# Reading the interface between a nanobody and a bacterial globin

The target is a globin from Verrucomicrobiota, possibly one domain of a larger protein: MPTRLEFSRRKDEPFENNATEPPSAALLAAQQVVPFVFNHYTGSAAYRQKINALATRTQVQARDVFDLHHLSHYAAAGRESPPELVEQAIGQLGLISFAMFQDQVVPFLPADLAAHYGTPEAWKTMSEKVWHDLMAALPPSSP

The starting binder is a 113-residue nanobody (VHH): DVQLQASGGGSVQAGGSLRLSCVASQNIFSNAVVGWYRQVPGSQRERVALIFGDVTDYAGSVEGRFTISRDNAKNSIYLQMNNLKPEDSAVYYCRALARYSYWGQGTQVTVSS

Here is the predicted structure of the unmutated complex.
């Protein structure tokens, strides 16, 4: 089970050199500090890496749904992930409950975000949007 | 030790309707992405319909004709198939998607022209 994104990235390398671990929430928050450059390169790679994390965890993590939601601008990058991996992520998403999100993510959010996302209805809207984005990343099943 | 049992297949004329059912031995459908796949001999299974929460996704070839639904109290999902075409003839399998997939045994649908 991956535990967190490694922060020992070399200063002279782009973010995409961290090939097997998805970005942490701290890295995604740093995106807001330098949004132009980080959003263009880290967003697409981060989105694909989060699909892989969600798909392959032995225990699902509610943070993956939160992170995919906040990377939704880059959701087209999911088309570059193997379809089997995307389908596995879709299945794993279904195992993540509001109770898990409330326990694992909400306590660590800034107060305004915790108020916004800390309801079952906000969770439902967020998780269904992530599901829709992942489904749209799959090839059409038949013409 | 989850078992899925699909039923409701049969033979119908083109333009007819069938309703497939899938019952789970445990309460798995309320917390999973679930749906229906179909397979013609010699081909891979294709995704027909999925449901998660209140959202659904359909294969383009069945959209507008097929409707997936879920009844959590009965541990069941259904596929209402209207305006059936010979191309819909296949074995239909229910599936619950998780870290590991649970599959039903399948039910045959045959549509004659």
């Amino acid at each position: 089970m991956p535990t967190r994104l490694e922060f020992s990235r070399r200063k002279d390398e782009p973010f995409e050199n961290n090939a097997t671990e998805p970005p942490s929430a701290a890295l995604l928050a740093a995106q807001q500090v330098v949004p132009f450059v980080f959003n263009h390169y880290t967003g697409s790679a981060a989105y694909r890496q989060k699909i892989n994390a969600l798909a392959t965890r032995t225990q699902v993590q509610a943070r993956d749904v939160f992170d995919l939601h906040h990377l939704s601008h880059y959701a087209a990058a999911g088309r570059e992930s193997p379809p089997e991996l995307v389908e596995q992520a879709i299945g794993q998403l279904g195992l993540i409950s509001f109770a898990m999100f409330q326990d694992q993510v909400v306590p660590f959010l800034p107060a305004d975000l915790a108020a916004h996302y800390g309801t079952p209805e906000a969770w439902k809207t967020m998780s269904e949007k992530v599901w829709h984005d992942l489904m749209a990343a799959l090839p059409p099943s038949s013409p | 030790d989850v078992q899925l049992q699909a039923s409701g297949g049969g033979s119908v004329q083109a333009g007819g309707s069938l309703r497939l059912s899938c019952v789970a031995s445990q309460n798995i459908f309320s917390n999973a992405v679930v749906g229906w796949y179909r397979q013609v001999p010699g081909s891979q299974r294709e995704r027909v319909a999925l449901i998660f929460g209140d959202v659904t996704d359909y294969a383009g070839s069945v959209e507008g004709r097929f409707t997936i639904s879920r009844d959590n109290a009965k541990n069941s999902i259904y596929l209402q198939m209207n305006n059936l075409k010979p191309e819909d003839s296949a074995v239909y399998y229910c599936r619950a998607l998780a870290r590991y997939s649970y599959w039903g045994q399948g039910t045959q649908v045959t549509v004659s022209s």

The site is mostly helical, covering target residues between E87 and L95 and between K124 and M135, with loop residues R57, T58 and L138 to P143 alongside. At the start, binder V33, L50, F52, V55 and D57 gather around target W131. Binder D54 forms a salt bridge with target K124, binder R95 forms another with target E87, and framework R47 reaches the target's C-terminal tail.

Numbering is sequential along each chain and follows no antibody scheme. All structures and outcomes are computed, with no experimental confirmation. Every mutation is in the binder, and each variant is made from and compared with the reference, meaning the best design so far.

## 1. V33W

V33W is predicted to be severely damaging. In CDR1, valine packs against target I90 and W131, whereas the tryptophan variant has no reliable binding pose. An indole is probably too large for the space between those side chains.

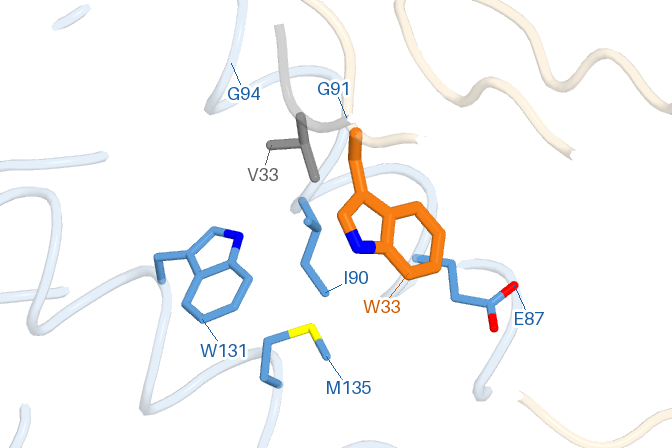
V33W near target I90 and W131, with the old side chain gray, the new one orange and target residues blue. Each close-up shows one of several predicted models, with close polar atoms joined by dashes; some don't hold up in repeat predictions, and the text doesn't count them.

## 2. F52N + G53Y + R95F

F52N + G53Y + R95F comes out far behind in the prediction. In the reference, CDR2's F52 lies against target L93, G94, S127, E128 and W131, G53 grazes target E128, and CDR3's R95 pairs with target E87. The variant cannot be placed with confidence. Losing a broadly packed ring and adding two elsewhere could each hurt, so no single mutation takes the blame.

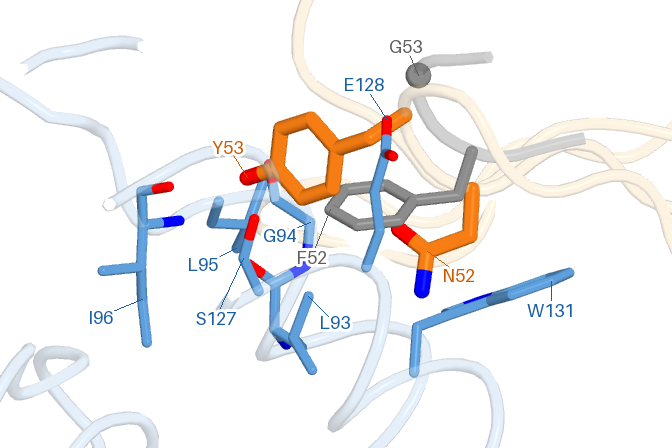
F52N and G53Y laid onto the reference pose, near target L93, G94, S127, E128 and W131.

## 3. R95Y

On its own, R95Y is predicted to be highly damaging. Arginine's salt bridge to target E87 is given up, and no dependable pose emerges. This need not mean that the charge is essential, since a broad, rigid ring may simply fit poorly where a flexible side chain sat.

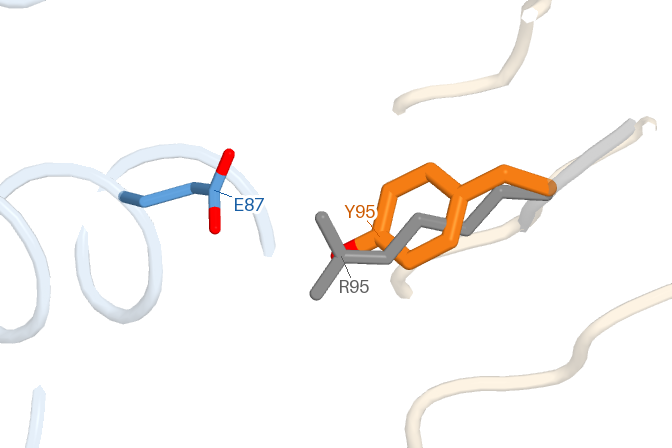
R95Y laid onto the reference pose, beside target E87.

## 4. T56V

T56V comes out ahead in the prediction and becomes the reference. This CDR2 threonine only brushes target W131, and the similarly shaped valine makes no consistent target contact. Nearby, binder D54 no longer sits close to the like charge of target E128, while binder D57 loses its packing on target W131. A small loop adjustment is possible, but the contacts do not clearly explain the gain.

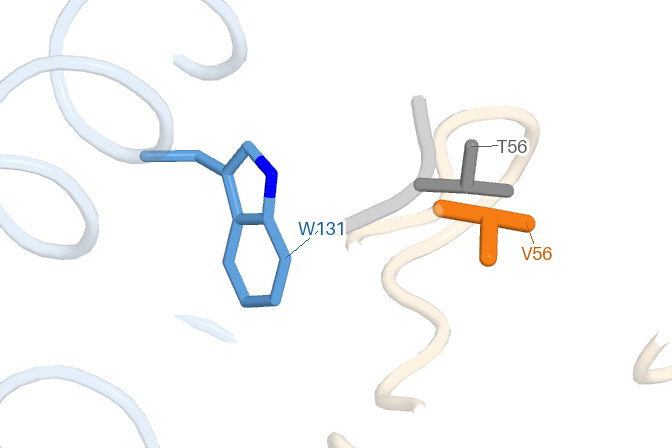
T56V near target W131.

## 5. F52L

With F52L, the design falls far behind in the prediction. Leucine still meets target G94 and W131 but loses the ring's contacts with L93, S127 and E128. Binder A98 also comes off target L95. Hydrophobicity alone seems insufficient here: a flat aromatic ring can span the two helical stretches in a way that a shorter, branched side chain apparently cannot.

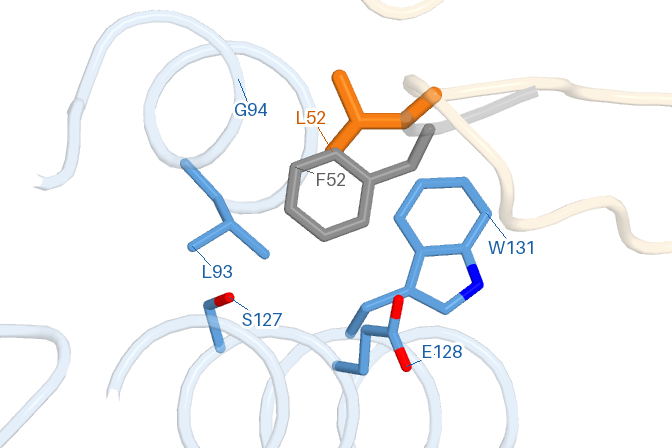
F52L among target L93, G94, S127, E128 and W131.

## 6. G53S + V55A

G53S + V55A is predicted to be advantageous, and both CDR2 mutations are carried forward. Where glycine had no stable contact, serine packs against target E128 and hydrogen bonds to it. Alanine keeps valine's contacts with target E128 and W131 and adds H132, perhaps because a smaller side chain lets the loop settle closer.

Binder D54 gains a backbone hydrogen bond to target E128, though their like charges are close again, and binder D57 returns to target W131. Packing is lost between binder R47 and target M135, and between binder A98 and target L95. The credit belongs to the pair.

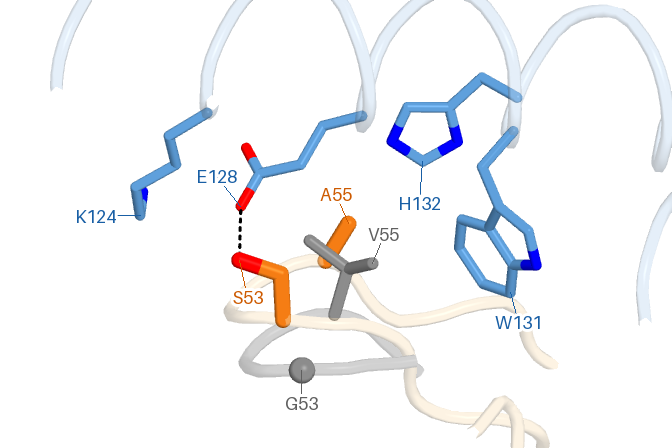
G53S and V55A beside target K124, E128, W131 and H132.

## 7. F52L + R95L

The prediction puts F52L + R95L far behind. It removes both the ring lying against target L93, S127, E128 and W131 and the salt bridge to target E87, leaving no trustworthy pose. F52L was already very damaging alone, so this says little about leucine at binder position 95.

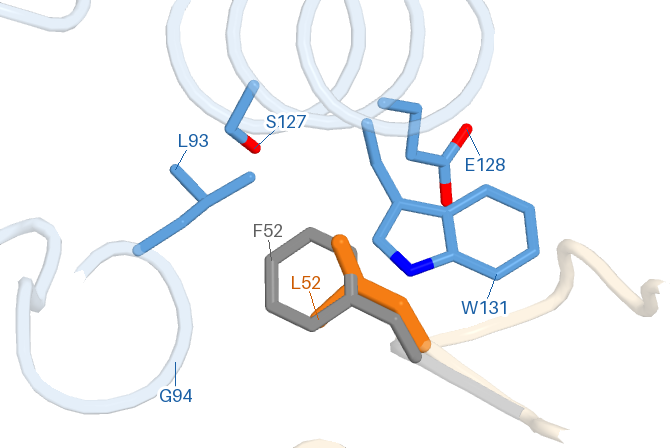
F52L near target L93, G94, S127, E128 and W131.

## 8. A32G + V33T + F52Y

A32G + V33T + F52Y comes out ahead in the prediction, and all three enter the reference. Glycine, like alanine, only skims target G94. Threonine preserves valine's packing on target I90 and W131 and adds a hydrogen bond to W131, while tyrosine keeps the same partners as phenylalanine. In CDR3, L97 now packs on target G91 and R99 on target L95.

Adding a polar contact without changing size is a plausible benefit of V33T, but this variant does not isolate it.

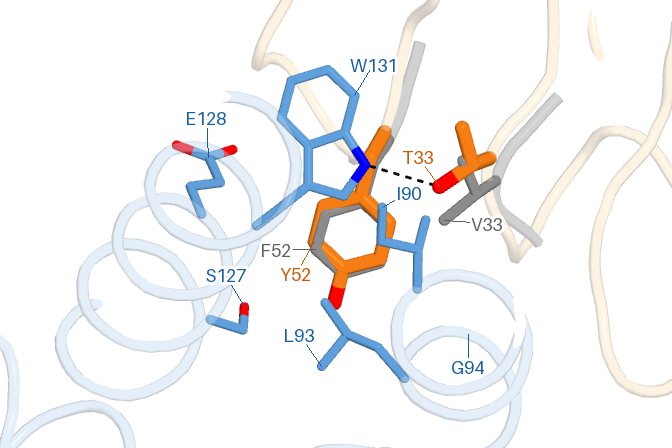
V33T and F52Y near target I90, L93, S127, E128 and W131.

## 9. G32F + I51L

G32F + I51L is predicted to be neutral, so the reference stays. Phenylalanine turns a glancing CDR1 contact with target G94 into packing on G94 and L95. In CDR2, leucine remains as marginal to target W131 as isoleucine was. There appears to be room for a ring at binder position 32, but the extra contact brings no net gain.

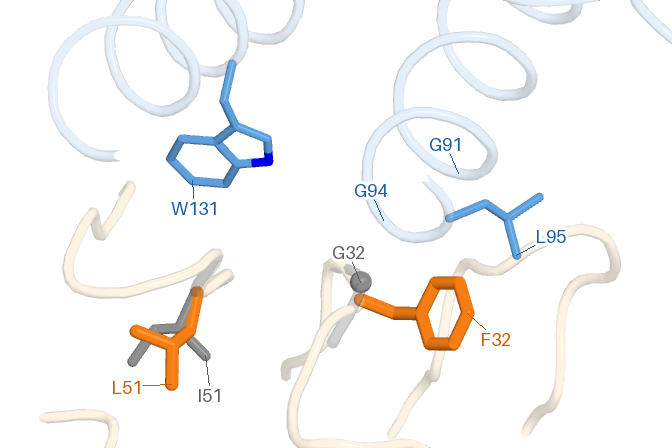
G32F and I51L near target G94, L95 and W131.

## 10. L50F + S53R + D54E

The prediction leaves L50F + S53R + D54E about level, and it is not kept. In CDR2, phenylalanine covers target W131 and M135 as leucine did. Arginine gives up serine's hydrogen bond to target E128 and only grazes target I96, W123, S127 and E128. Glutamate retains the salt bridge to target K124 and the backbone hydrogen bond to E128, without the close like charge.

Binder Y37 and Q44 pick up contacts with the target's tail, while binder L97 leaves target G91. Gains and losses may be cancelling.

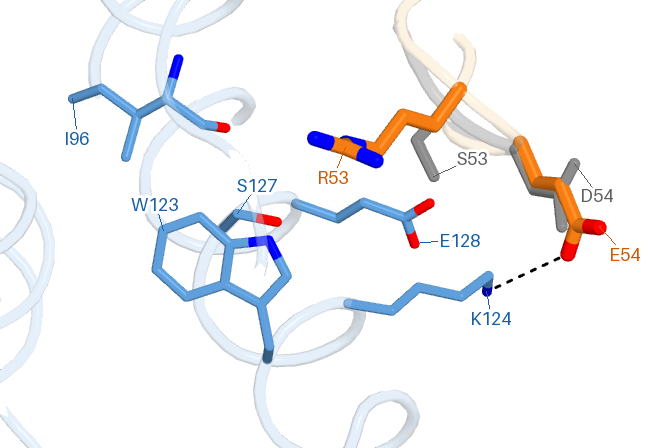
S53R and D54E near target I96, W123, K124, S127 and E128.

## 11. G32I + I51V

G32I + I51V is predicted to be tolerated, with no advantage that would change the reference. Isoleucine packs on target G94, which glycine only skimmed, and valine at 51 still has little contact with target W131. Again, added bulk at binder position 32 seems to fit without helping.

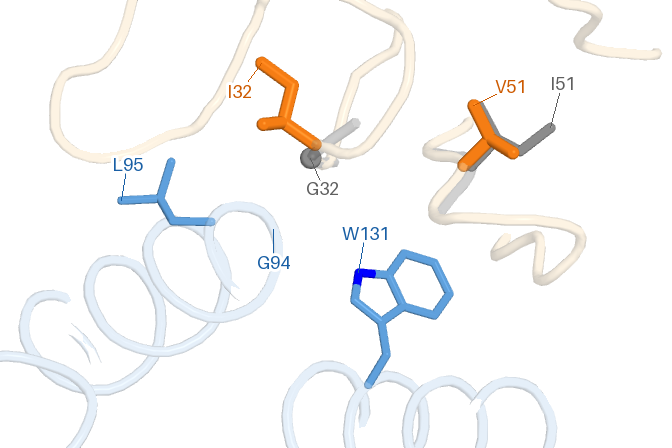
G32I and I51V near target G94, L95 and W131.

## 12. V56T + A98G

V56T + A98G makes little difference in the prediction and is set aside. Threonine brushes target W131 and H132 just as valine does. In CDR3, alanine's light contacts with target G91, Q92 and L95 become equally light ones with Q88, G91 and Q92, and binder L97 loses its packing on target I90 and G91. Undoing T56V has no evident cost in this combination, so its earlier benefit may depend on context.

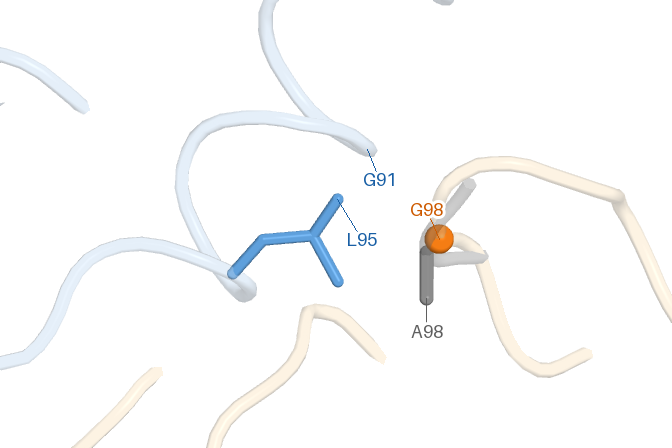
A98G near target G91 and L95.

## 13. Y52F + A98K

Y52F + A98K comes out even in the prediction, leaving the reference in place. Phenylalanine matches tyrosine's packing on target L93, S127, E128 and W131, which suggests that the ring matters more than the hydroxyl. Lysine, despite its length and charge, stays as loosely associated with target G91, Q92 and L95 as alanine.

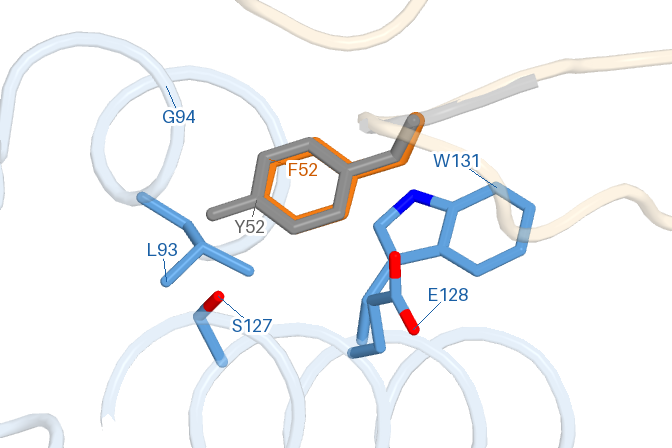
Y52F among target L93, G94, S127, E128 and W131.

## 14. L50Y + V56R + L97M

L50Y + V56R + L97M is predicted to be tolerated but no better, and is not carried forward. Tyrosine keeps leucine's contacts with target W131 and M135, and arginine, like valine, hardly engages target W131 and H132. Methionine holds on to target I90 while trading G91 for E87. Binder Q44 gains packing on target S141 and S142, and binder R45 makes a backbone-to-backbone hydrogen bond with S142, without net benefit.

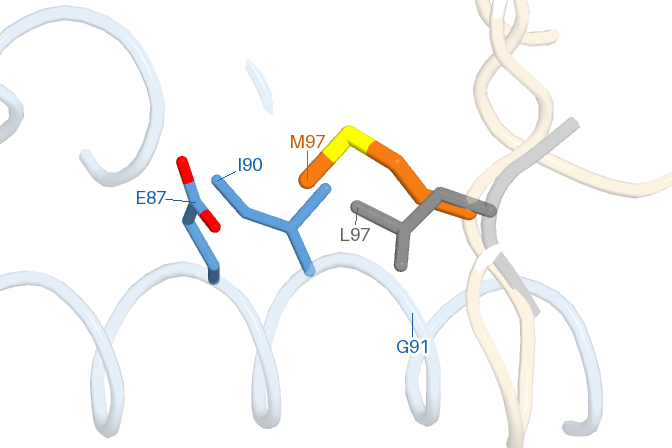
L97M beside target E87, I90 and G91.

## 15. R95N

R95N is predicted to be roughly neutral, and the reference keeps arginine. The salt bridge to target E87 disappears, and asparagine finds no lasting contact in its place. The bridge therefore looks dispensable in this background. R95Y may have suffered from its bulky ring, although it was made on an earlier reference that may have depended more on the bridge.

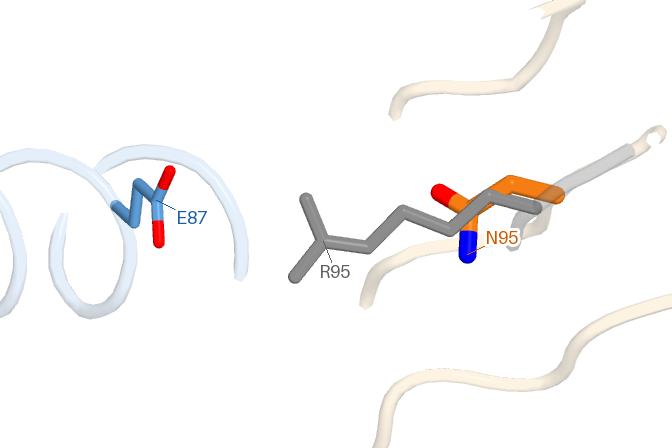
R95N beside target E87.

## 16. Y52V

Y52V is predicted to be severely damaging and is dropped. Tyrosine packs on target L93, S127, E128 and W131, but with valine there is no convincing pose. As with leucine, an aliphatic side chain probably cannot fill the space that the ring occupies.

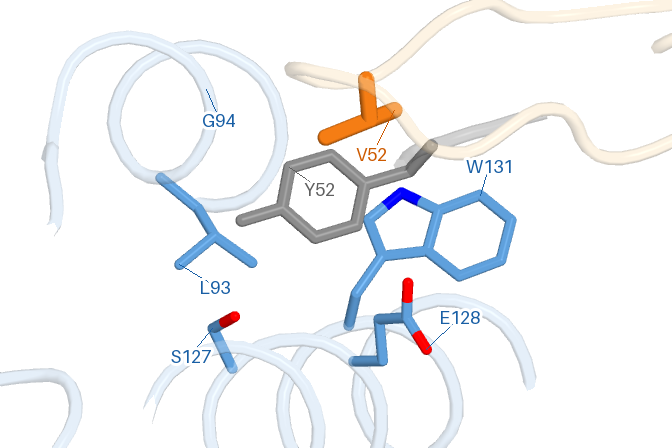
Y52V near target L93, G94, S127, E128 and W131.

## The resulting design

The best design is variant 8, carrying A32G + V33T + F52Y + G53S + V55A + T56V. It comes out far ahead of the start in the prediction, with a confidently modelled interface.

Its sequence is: DVQLQASGGGSVQAGGSLRLSCVASQNIFSNGTVGWYRQVPGSQRERVALIYSDAVDYAGSVEGRFTISRDNAKNSIYLQMNNLKPEDSAVYYCRALARYSYWGQGTQVTVSS

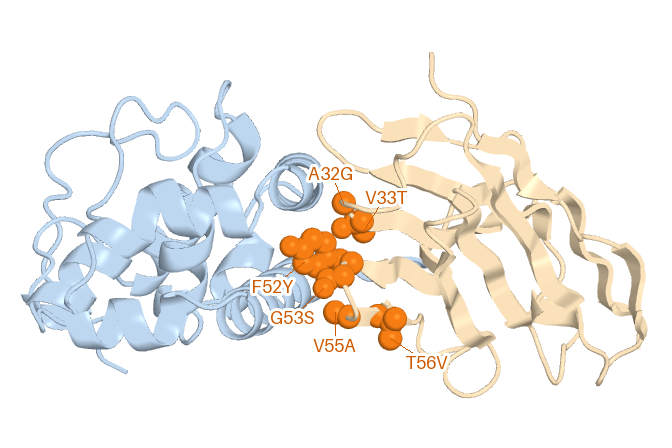
The final complex, with the target pale blue, the binder pale orange and side chains that differ from the start as orange spheres.

## What this target wants from a binder

The predictions favor a binder built around target W131, which meets binder T33, L50, Y52, A55 and D57. The clearest requirement is an aromatic ring at binder position 52, either tyrosine or phenylalanine. Position 33 suits a compact side chain such as valine or threonine, while position 50 accepts leucine or an aromatic ring over target W131 and M135.

Along the target's K124 to H132 stretch, the favored CDR2 pairs S53, which hydrogen bonds to target E128, with a small A55. Either aspartate or glutamate at binder position 54 can bridge to target K124. Around this core, binder R47 holds the target's tail, L97 rests on target I90 and G91, and R99 reaches target T58, Q92 and L95. Binder R95 pairs with target E87, though asparagine does about as well. Binder positions 32, 51, 56 and 98 look permissive in the combinations tried.

The predictions argue against tryptophan at binder position 33, tyrosine at 95 and, most consistently, any loss of the ring at 52.